Changes to a nanobody against a carboxymuconolactone decarboxylase-like protein

The target is a carboxymuconolactone decarboxylase-like domain-containing protein from Actinomycetes.

Target sequence: MQARMTNPAYVLPGAMKGIGTLFQAIGEGGLRQDVAEIVGLRASQINGCGACVHGHTANLRKAGVSEERIAAVAAWRHAPFFSDAERAALKLTEAMTRLSDLSEESVPDALWDEVADHFDEKEISALILTVSVTNMFNRINTTIKEPAGTTWG

Starting nanobody, numbered sequentially along the chain: QVQLVETGGGLVQPGGSLRLSCTASGFDFSKYFMNWVRQAPGKGLEWLSGIDDDTGEAYYADSVKGRFTISRDNAKNTLYLQMNSLQPDDTAVYFCARPYGASPGGFLAYWGQGTQVTVSS

The predicted pose of the binder on its target:
Amino acid sequence: MQARMTNPAYVLPGAMKGIGTLFQAIGEGGLRQDVAEIVGLRASQINGCGACVHGHTANLRKAGVSEERIAAVAAWRHAPFFSDAERAALKLTEAMTRLSDLSEESVPDALWDEVADHFDEKEISALILTVSVTNMFNRINTTIKEPAGTTWG
Amino acid sequence: QVQLVETGGGLVQPGGSLRLSCTASGFDFSKYFMNWVRQAPGKGLEWLSGIDDDTGEAYYADSVKGRFTISRDNAKNTLYLQMNSLQPDDTAVYFCARPYGASPGGFLAYWGQGTQVTVSS
């Protein structure tokens, strides 16, 4: 199994540079790395990006997150393994990922208020950008059929 | 803040050798899979090589296999690329790159400024 083409960010190096700059900015937001990976995993599950799910799962394992928590991300609403802050981030992630399936307010004021109770302005900025970038990678990787797993040629 | 600084580029004759270095700061270098990527003039990016953080297991693109050797020194936070049998089509800017997450195969989110390698015919 192999991708149908080279990743567009390699073909168009300006895209790679722009993404790199974006990640530096995200890092300045102070969002905890485990929260960033949890929301990355959830968006990737919703969008069906196997490469992204594999990558975020591997990153969470390396960060010491338990298998119980990782496995529960897909069904987090009924899992008692997430803090109120993590649950707010997951709610936002799902709303942002399902924009096209919502009729009016994808991110209602009540959800915004819940997120704002747990994260400051820089953290919220990093959270929003992390979810947005993850969705972009989900679209890229599924479109080019990037296979899950680490294989170097 | 993640920083990667490449050094060791320069002008070299065809068939010559060059050793590139990449000094890392702002993160725990010993926990990240590290990569070399190049960009020839007017071309896209070409991934060249990667190396595991713990085992030192190395991976190479077919275009450089047998000629280039990646290595790392975790105590010095430094990544290396030994380039032998250089040819004019190896002329490029060479970048050191780190994935966003620590795991192999992730998107290469952090890049140095690059170092120019010119192989004059």
């Amino acid at each position: 199994m192999q991708a149908r083409m080279t990743n567009p960010a390699y073909v168009l190096p300006g895209a790679m540079k722009g993404i790199g700059t974006l990640f530096q900015a995200i890092g300045e937001g102070g969002l905890r790395q485990d929260v960033a990976e949890i929301v990355g995993l959830r968006a990737s599950q919703i969008n069906g990006c196997g490469a992204c799910v594999h990558g975020h799962t591997a990153n969470l394992r390396k960060a010491g997150v338990s298998e119980e928590r990782i496995a529960a991300v897909a069904a987090w609403r009924h899992a008692p393994f997430f803090s109120d802050a993590e649950r707010a981030a997951l709610k936002l992630t799902e709303a942002m990922t399902r924009l096209s399936d919502l009729s009016e307010e994808s991110v209602p004021d009540a959800l915004w208020d819940e997120v704002a109770d747990h994260f400051d302005e820089k953290e919220i900025s990093a959270l929003i950008l992390t979810v947005s970038v993850t969705n972009m990678f989900n679209r890229i990787n599924t479109t080019i059929k990037e296979p899950a797993g680490t294989t170097w040629g | 803040q993640v920083q990667l600084v490449e050094t060791g580029g320069g002008l070299v004759q065809p068939g010559g050798s060059l050793r590139l270095s990449c000094t890392a700061s702002g993160f725990d270098f010993s926990k990240y899979f590290m990569n070399w990527v190049r960009q020839a003039p007017g071309k896209g990016l070409e991934w060249l090589s990667g190396i595991d953080d713990d085992t030192g297991e190395a991976y190479y693109a077919d275009s450089v296999k047998g000629r280039f050797t990646i290595s790392r020194d975790n105590a010095k936070n430094t990544l290396y690329l030994q380039m032998n049998s250089l040819q004019p089509d190896d002329t490029a800017v060479y970048f050191c790159a780190r994935p966003y997450g620590a795991s192999p195969g992730g998107f290469l989110a952090y890049w140095g400024q690059g170092t120019q390698v010119t192989v004059s015919s």

The structures and the effect of each change are inferred from computational predictions, not measured.

Step 1. We begin with L108Q, in the binder's CDR3 loop. In terms of predicted binding, it is a long way backward from the starting design. L108 only grazes the target's Y10 and M16, yet with glutamine in its place the nanobody has no reliable position on the target. Such light contact hardly explains the loss, though a polar amide may be unwelcome beside these largely hydrophobic side chains. The starting design remains our best so far, which we call the incumbent.

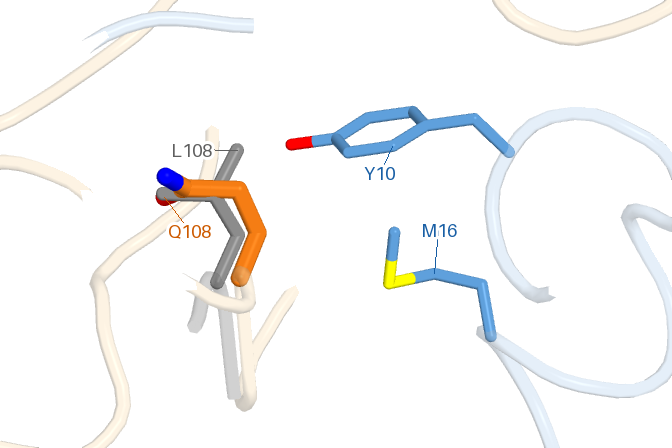
L108Q beside target Y10 and M16, with the old side chain in gray, the new one in orange and the target's residues in blue. The close-ups each come from a single predicted structure, whose polar contacts are dashed; the discussion ignores those that don't recur across predictions.

Step 2. With D53N, in CDR2, predicted binding suffers badly. The binder's D53 forms a salt bridge with the target's K62. Asparagine is almost the same size and shape but carries no charge, and the variant cannot be placed on the target with confidence. The natural inference is that the negative charge itself matters opposite this lysine. We keep the aspartate.

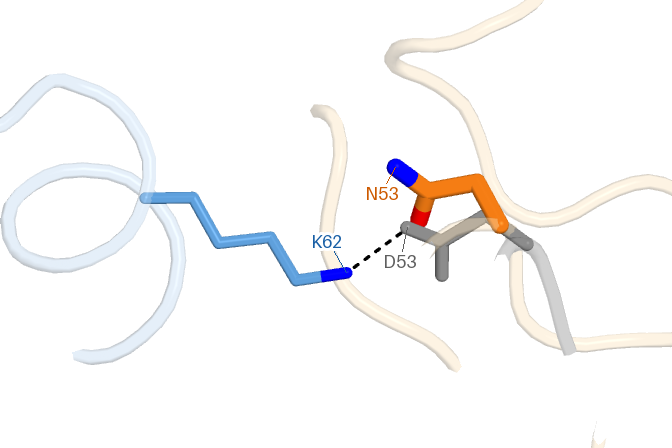
D53N, shown with the target's K62.

Step 3. Following L108I, the modelled complex with the target is far less stable. Leucine's faint contact with target Y10 and M16 again gives way to an uncertain binding arrangement. Isoleucine is hydrophobic too, so polarity alone cannot account for both results at this position. Perhaps leucine's particular shape supports the loop, and a side chain that branches closer to the backbone cannot do the same job. L108 stays.

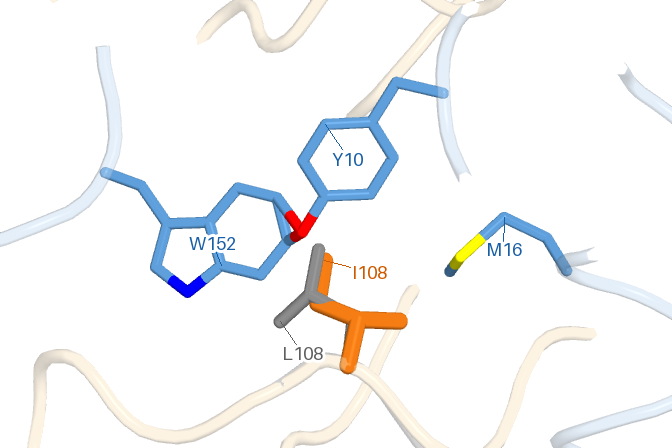
L108I among target residues Y10, M16 and W152.

Step 4. In the Y100P variant, the binder's hold on the target is predicted to be weaker. Y100, in CDR3, rests against the target's F23, and so does the proline. Contacts even appear elsewhere: binder L108 meets target Y10, binder W111 meets target K17, and the backbones of binder A109 and target G20 form a hydrogen bond. The contacts therefore do not explain the decline, which may reflect the missing aromatic ring or proline's constraint on the backbone. The incumbent stands.

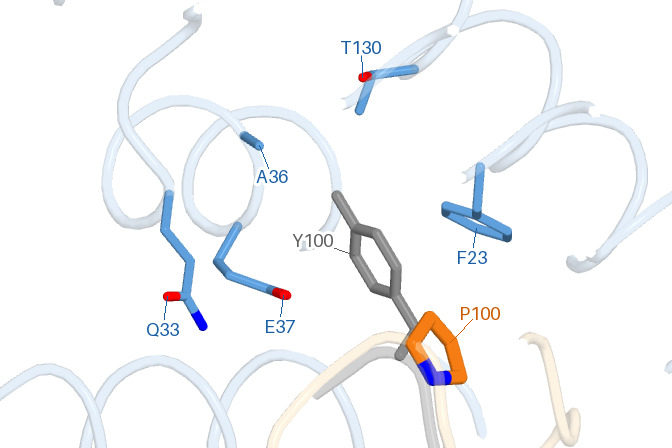
Y100P, with target F23, Q33, A36, E37 and T130.

Step 5. Our model suggests that F107D severely hinders recognition of the target. The binder's F107, also in CDR3, sits in a hydrophobic patch made by target A9, M16, I19 and F137. With aspartate, no convincing complex emerges. The change removes a large ring and asks a charged group to give up water for oily neighbours, and both are likely to be costly. We discard it.

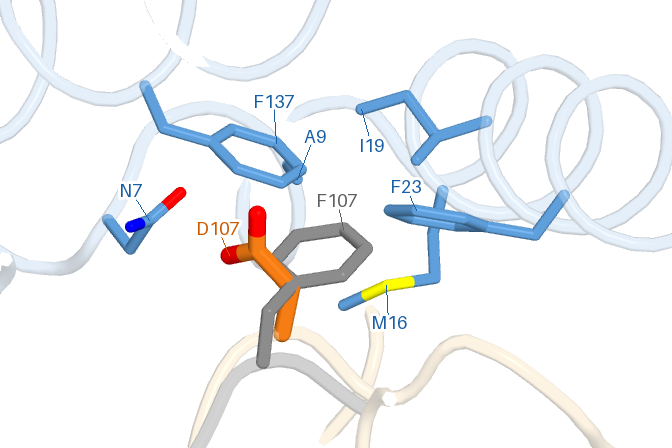
F107D laid onto the earlier design's pose, with target N7, A9, M16, I19, F23 and F137.

Step 6. In terms of expected binding, G105M is a setback from the incumbent. This CDR3 glycine just brushes target T150 and W152. Methionine reaches the target's G55, while the backbone hydrogen bond from binder K31 to target K62 disappears. One reading is that making room for a long side chain shifts the binder, at a cost that the new contact does not repay. Methionine is not carried forward.

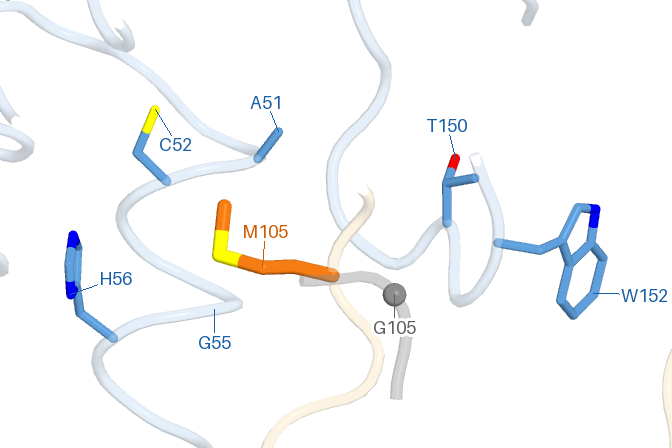
G105M, with target A51, C52, G55, H56, T150 and W152.

Step 7. As for F33L, in CDR1, computed binding suffers greatly. The binder's F33 lies against the target's W152, a tryptophan also contacted by binder W47 and Y59. Leucine remains hydrophobic, but the variant's placement is too uncertain for us to read its contacts. Its forked side chain may fit this cluster less well than the flat ring does, although a single substitution cannot tell us that a ring is required. The incumbent is unchanged.

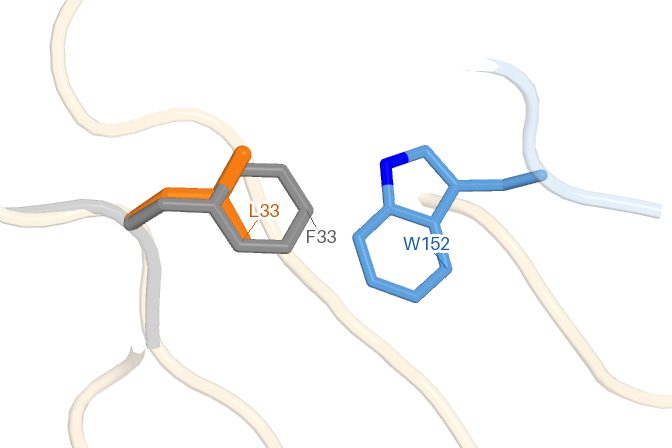
F33L superimposed on the earlier design's pose, beside target W152.

Step 8. Following F107H, the complex is predicted to be much less stable. Histidine keeps an aromatic ring where phenylalanine meets target A9, M16, I19 and F137, but it yields no well-defined binding geometry. Its ring is smaller and considerably more polar. Taken with the aspartate result, this suggests that the patch needs a substantial nonpolar surface, so we set histidine aside.

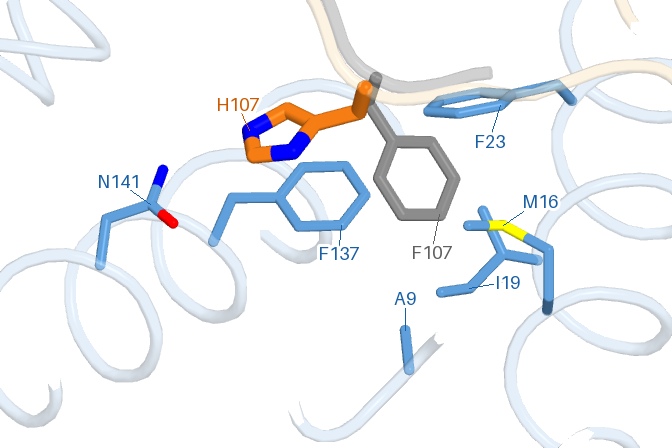
F107H among target A9, M16, I19, F23, F137 and N141.

Step 9. In the Y100D variant, the binder's modelled hold on the target is far weaker. Tyrosine's packing against target F23 is replaced by a complex too uncertain to interpret. Proline at least preserves that contact, and it costs less. A short, charged aspartate probably offers the target's phenyl ring little to lean on. We retain Y100.

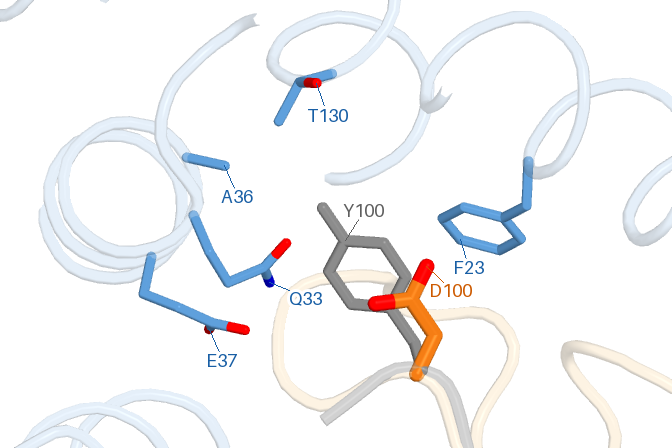
Y100D placed on the earlier design's pose, with target F23, Q33, A36, E37 and T130.

Step 10. Our model suggests that A109R strongly hinders recognition of the target. The binder's A109, in CDR3, tucks against target F23 with only a methyl group for a side chain. Arginine is long and positively charged, and the nanobody carrying it finds no dependable seat. Either its bulk or its charge could be responsible, and this change does not separate the two. Alanine stays.

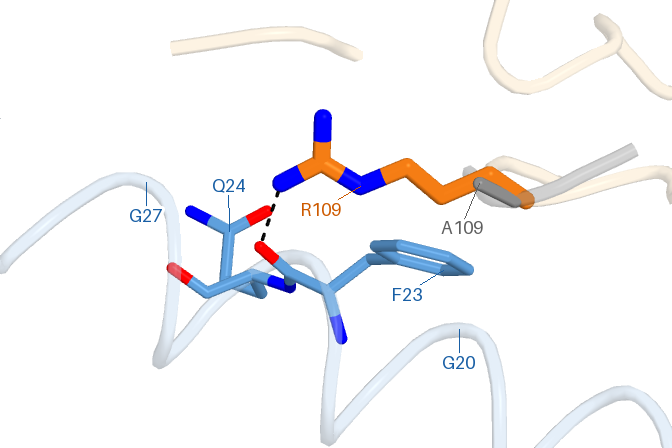
A109R near target G20, F23, Q24 and G27.

Step 11. In terms of predicted binding, A109W falls far behind the incumbent. We might expect tryptophan to build on alanine's contact with the aromatic target residue F23, but once more the binding arrangement is unresolved. A charged side chain and an uncharged aromatic one both fare poorly here, and what they share is size. A shortage of room is the simplest inference, and we again keep A109.

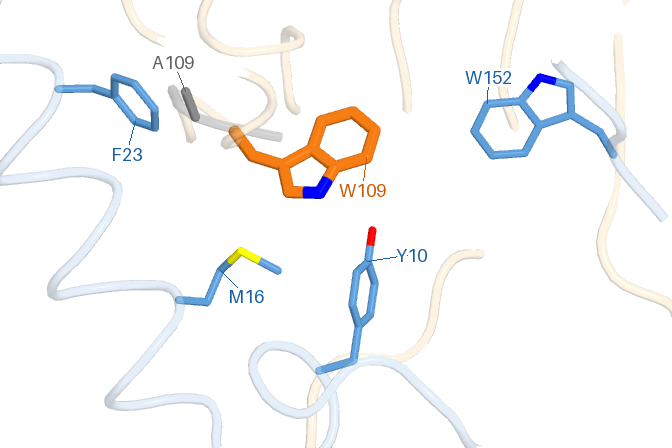
A109W overlaid on the earlier design's pose, with target Y10, M16, F23 and W152.

Step 12. On the matter of Y110M, expected binding suffers heavily. Y110, at the end of the binder's CDR3, lies across target F23 and Q24. The methionine variant gives no trustworthy picture of the interface. A slender, flexible side chain may be a poor substitute for a broad ring against this helix, or it may give the loop less support. The starting design is still the incumbent.

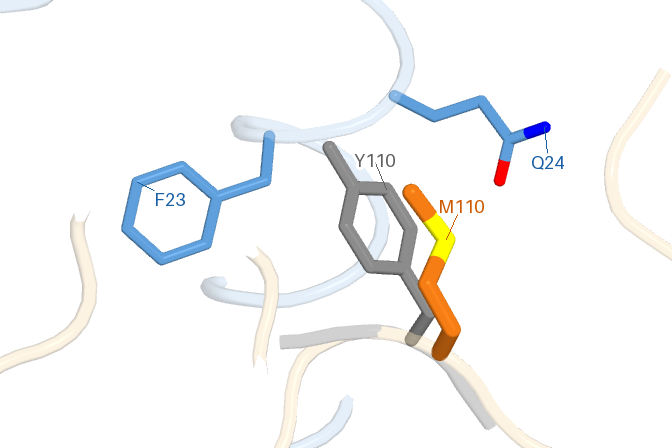
Y110M alongside target F23 and Q24.

Step 13. Following F107Y, the modelled complex is more stable. Tyrosine keeps phenylalanine's contacts with target I19 and F137, gives up those with A9 and M16, and now both touches and hydrogen-bonds to N7 and N141. Unlike aspartate or histidine, it preserves the whole phenyl ring, and its hydroxyl appears to reach polar partners at the edge of the patch. Elsewhere, the backbones of binder G106 and A109 gain hydrogen bonds to target Y10 and Q24, respectively. Binder V2 loses its hydrogen bond to target Q24, binder Q39 leaves target P13, and binder Y110 leaves target F23, so the benefit may involve a wider resettling. The F107Y design becomes the incumbent.

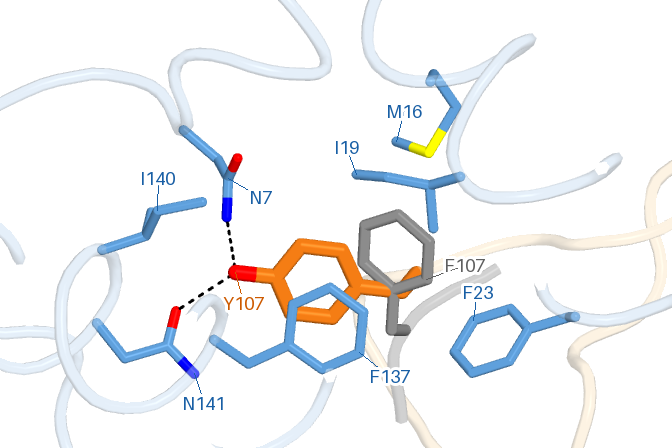
F107Y among target N7, M16, I19, F23, F137, I140 and N141.

Step 14. In the A102F variant of this new incumbent, the binder's predicted hold is essentially unchanged. A102, in CDR3, sits against target K62. Phenylalanine keeps that contact, extends to target A63, and makes a backbone hydrogen bond to target N59. There seems to be room for a large side chain here, but no clear reward for supplying one. We continue with alanine.

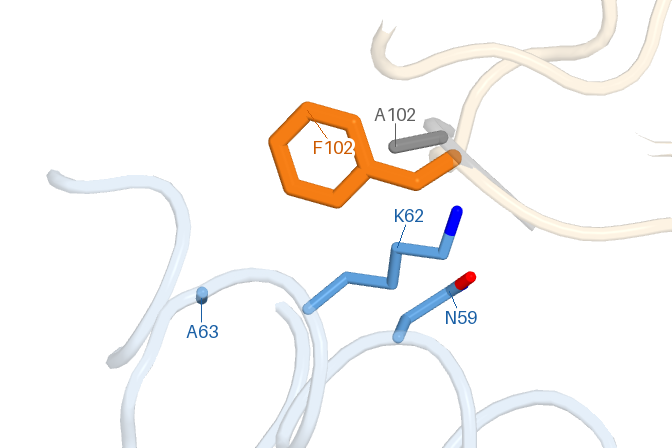
A102F, with target N59, K62 and A63.

Step 15. Our model suggests that G105S enhances recognition of the target. In the incumbent, the glycine only skims target T151, and the serine makes similarly slight contact with target W152. The clearer difference is nearby, where binder S103 gains a hydrogen bond to the backbone of target A58. Direct contact explains little, but serine may steady the loop by being less flexible than glycine while avoiding methionine's bulk. G105S joins F107Y in the incumbent.

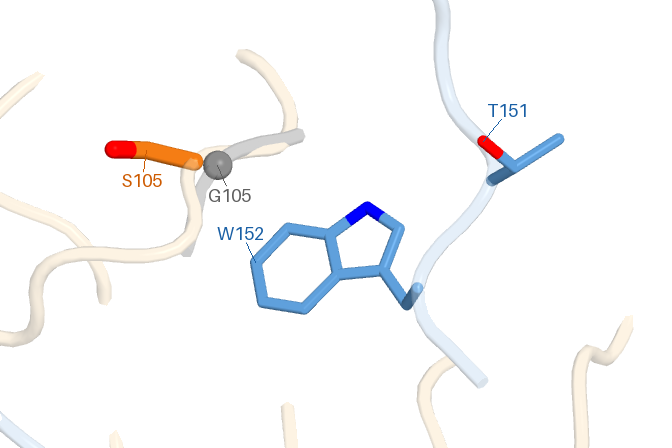
G105S next to target T151 and W152.

Step 16. In terms of computed binding, F33V is an improvement over the incumbent. Valine rests against target W152, as phenylalanine does. The gains appear in CDR3, where binder Y100 now reaches target G27 and Q33, and the backbone of binder A102 hydrogen-bonds to target K62. A compact side chain in CDR1 may let that loop settle closer. Leucine fares very poorly here, but it is tested without F107Y and G105S, so the contrast could come from side-chain shape or from the altered surroundings. We keep F33V.

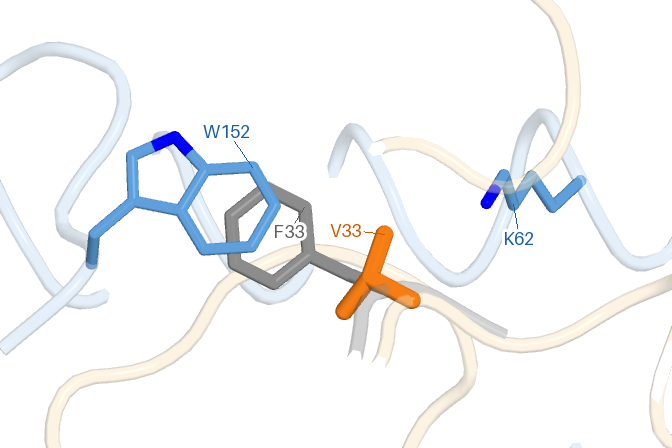
F33V, shown with target K62 and W152.

The best design overall carries F33V, G105S and F107Y. It is predicted to bind far better than the starting nanobody, and its interface is modelled with confidence.

Final sequence: QVQLVETGGGLVQPGGSLRLSCTASGFDFSKYVMNWVRQAPGKGLEWLSGIDDDTGEAYYADSVKGRFTISRDNAKNTLYLQMNSLQPDDTAVYFCARPYGASPSGYLAYWGQGTQVTVSS

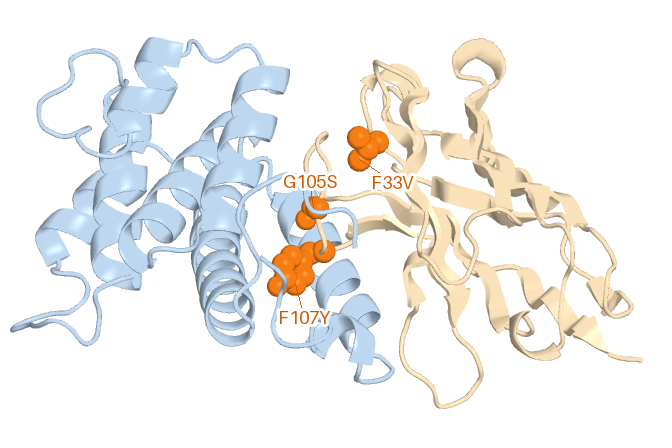
The whole final complex, with the target in pale blue, the binder in pale orange and the side chains of F33V, G105S and F107Y as orange spheres.

So what does this target want from a binder? The predictions favor an interface carried largely by CDR3. At binder position 107 they prefer tyrosine, which in the final complex lies against target M16, I19 and F137 and hydrogen-bonds to N7 and N141. Around the target's F23 and Q24, they favor tyrosines at binder positions 100 and 110 and a small alanine at 109. At binder position 108, beside target M16, leucine is preferred even over its isomer.

At the target's K62, the predictions favor a negative charge at binder position 53, while binder position 102 accepts either alanine or phenylalanine. Binder S103 hydrogen-bonds to target N59, and framework residues L45 and W111 contact target M16, though none of these binder positions is varied here. Near the target's W152, the favored combination is valine at binder position 33, alongside W47 and Y59, with a small serine at 105, whose backbone pairs with that of target T151 in the final complex.

The predictions argue against neutralizing binder D53, putting aspartate or histidine at 107, crowding 109, giving up the aromatic rings at 100 or 110, or placing methionine at 105 or leucine at 33. All of these warnings come from the starting design, and position 33 reminds us that one unfavorable substitution need not rule out its chemical relatives.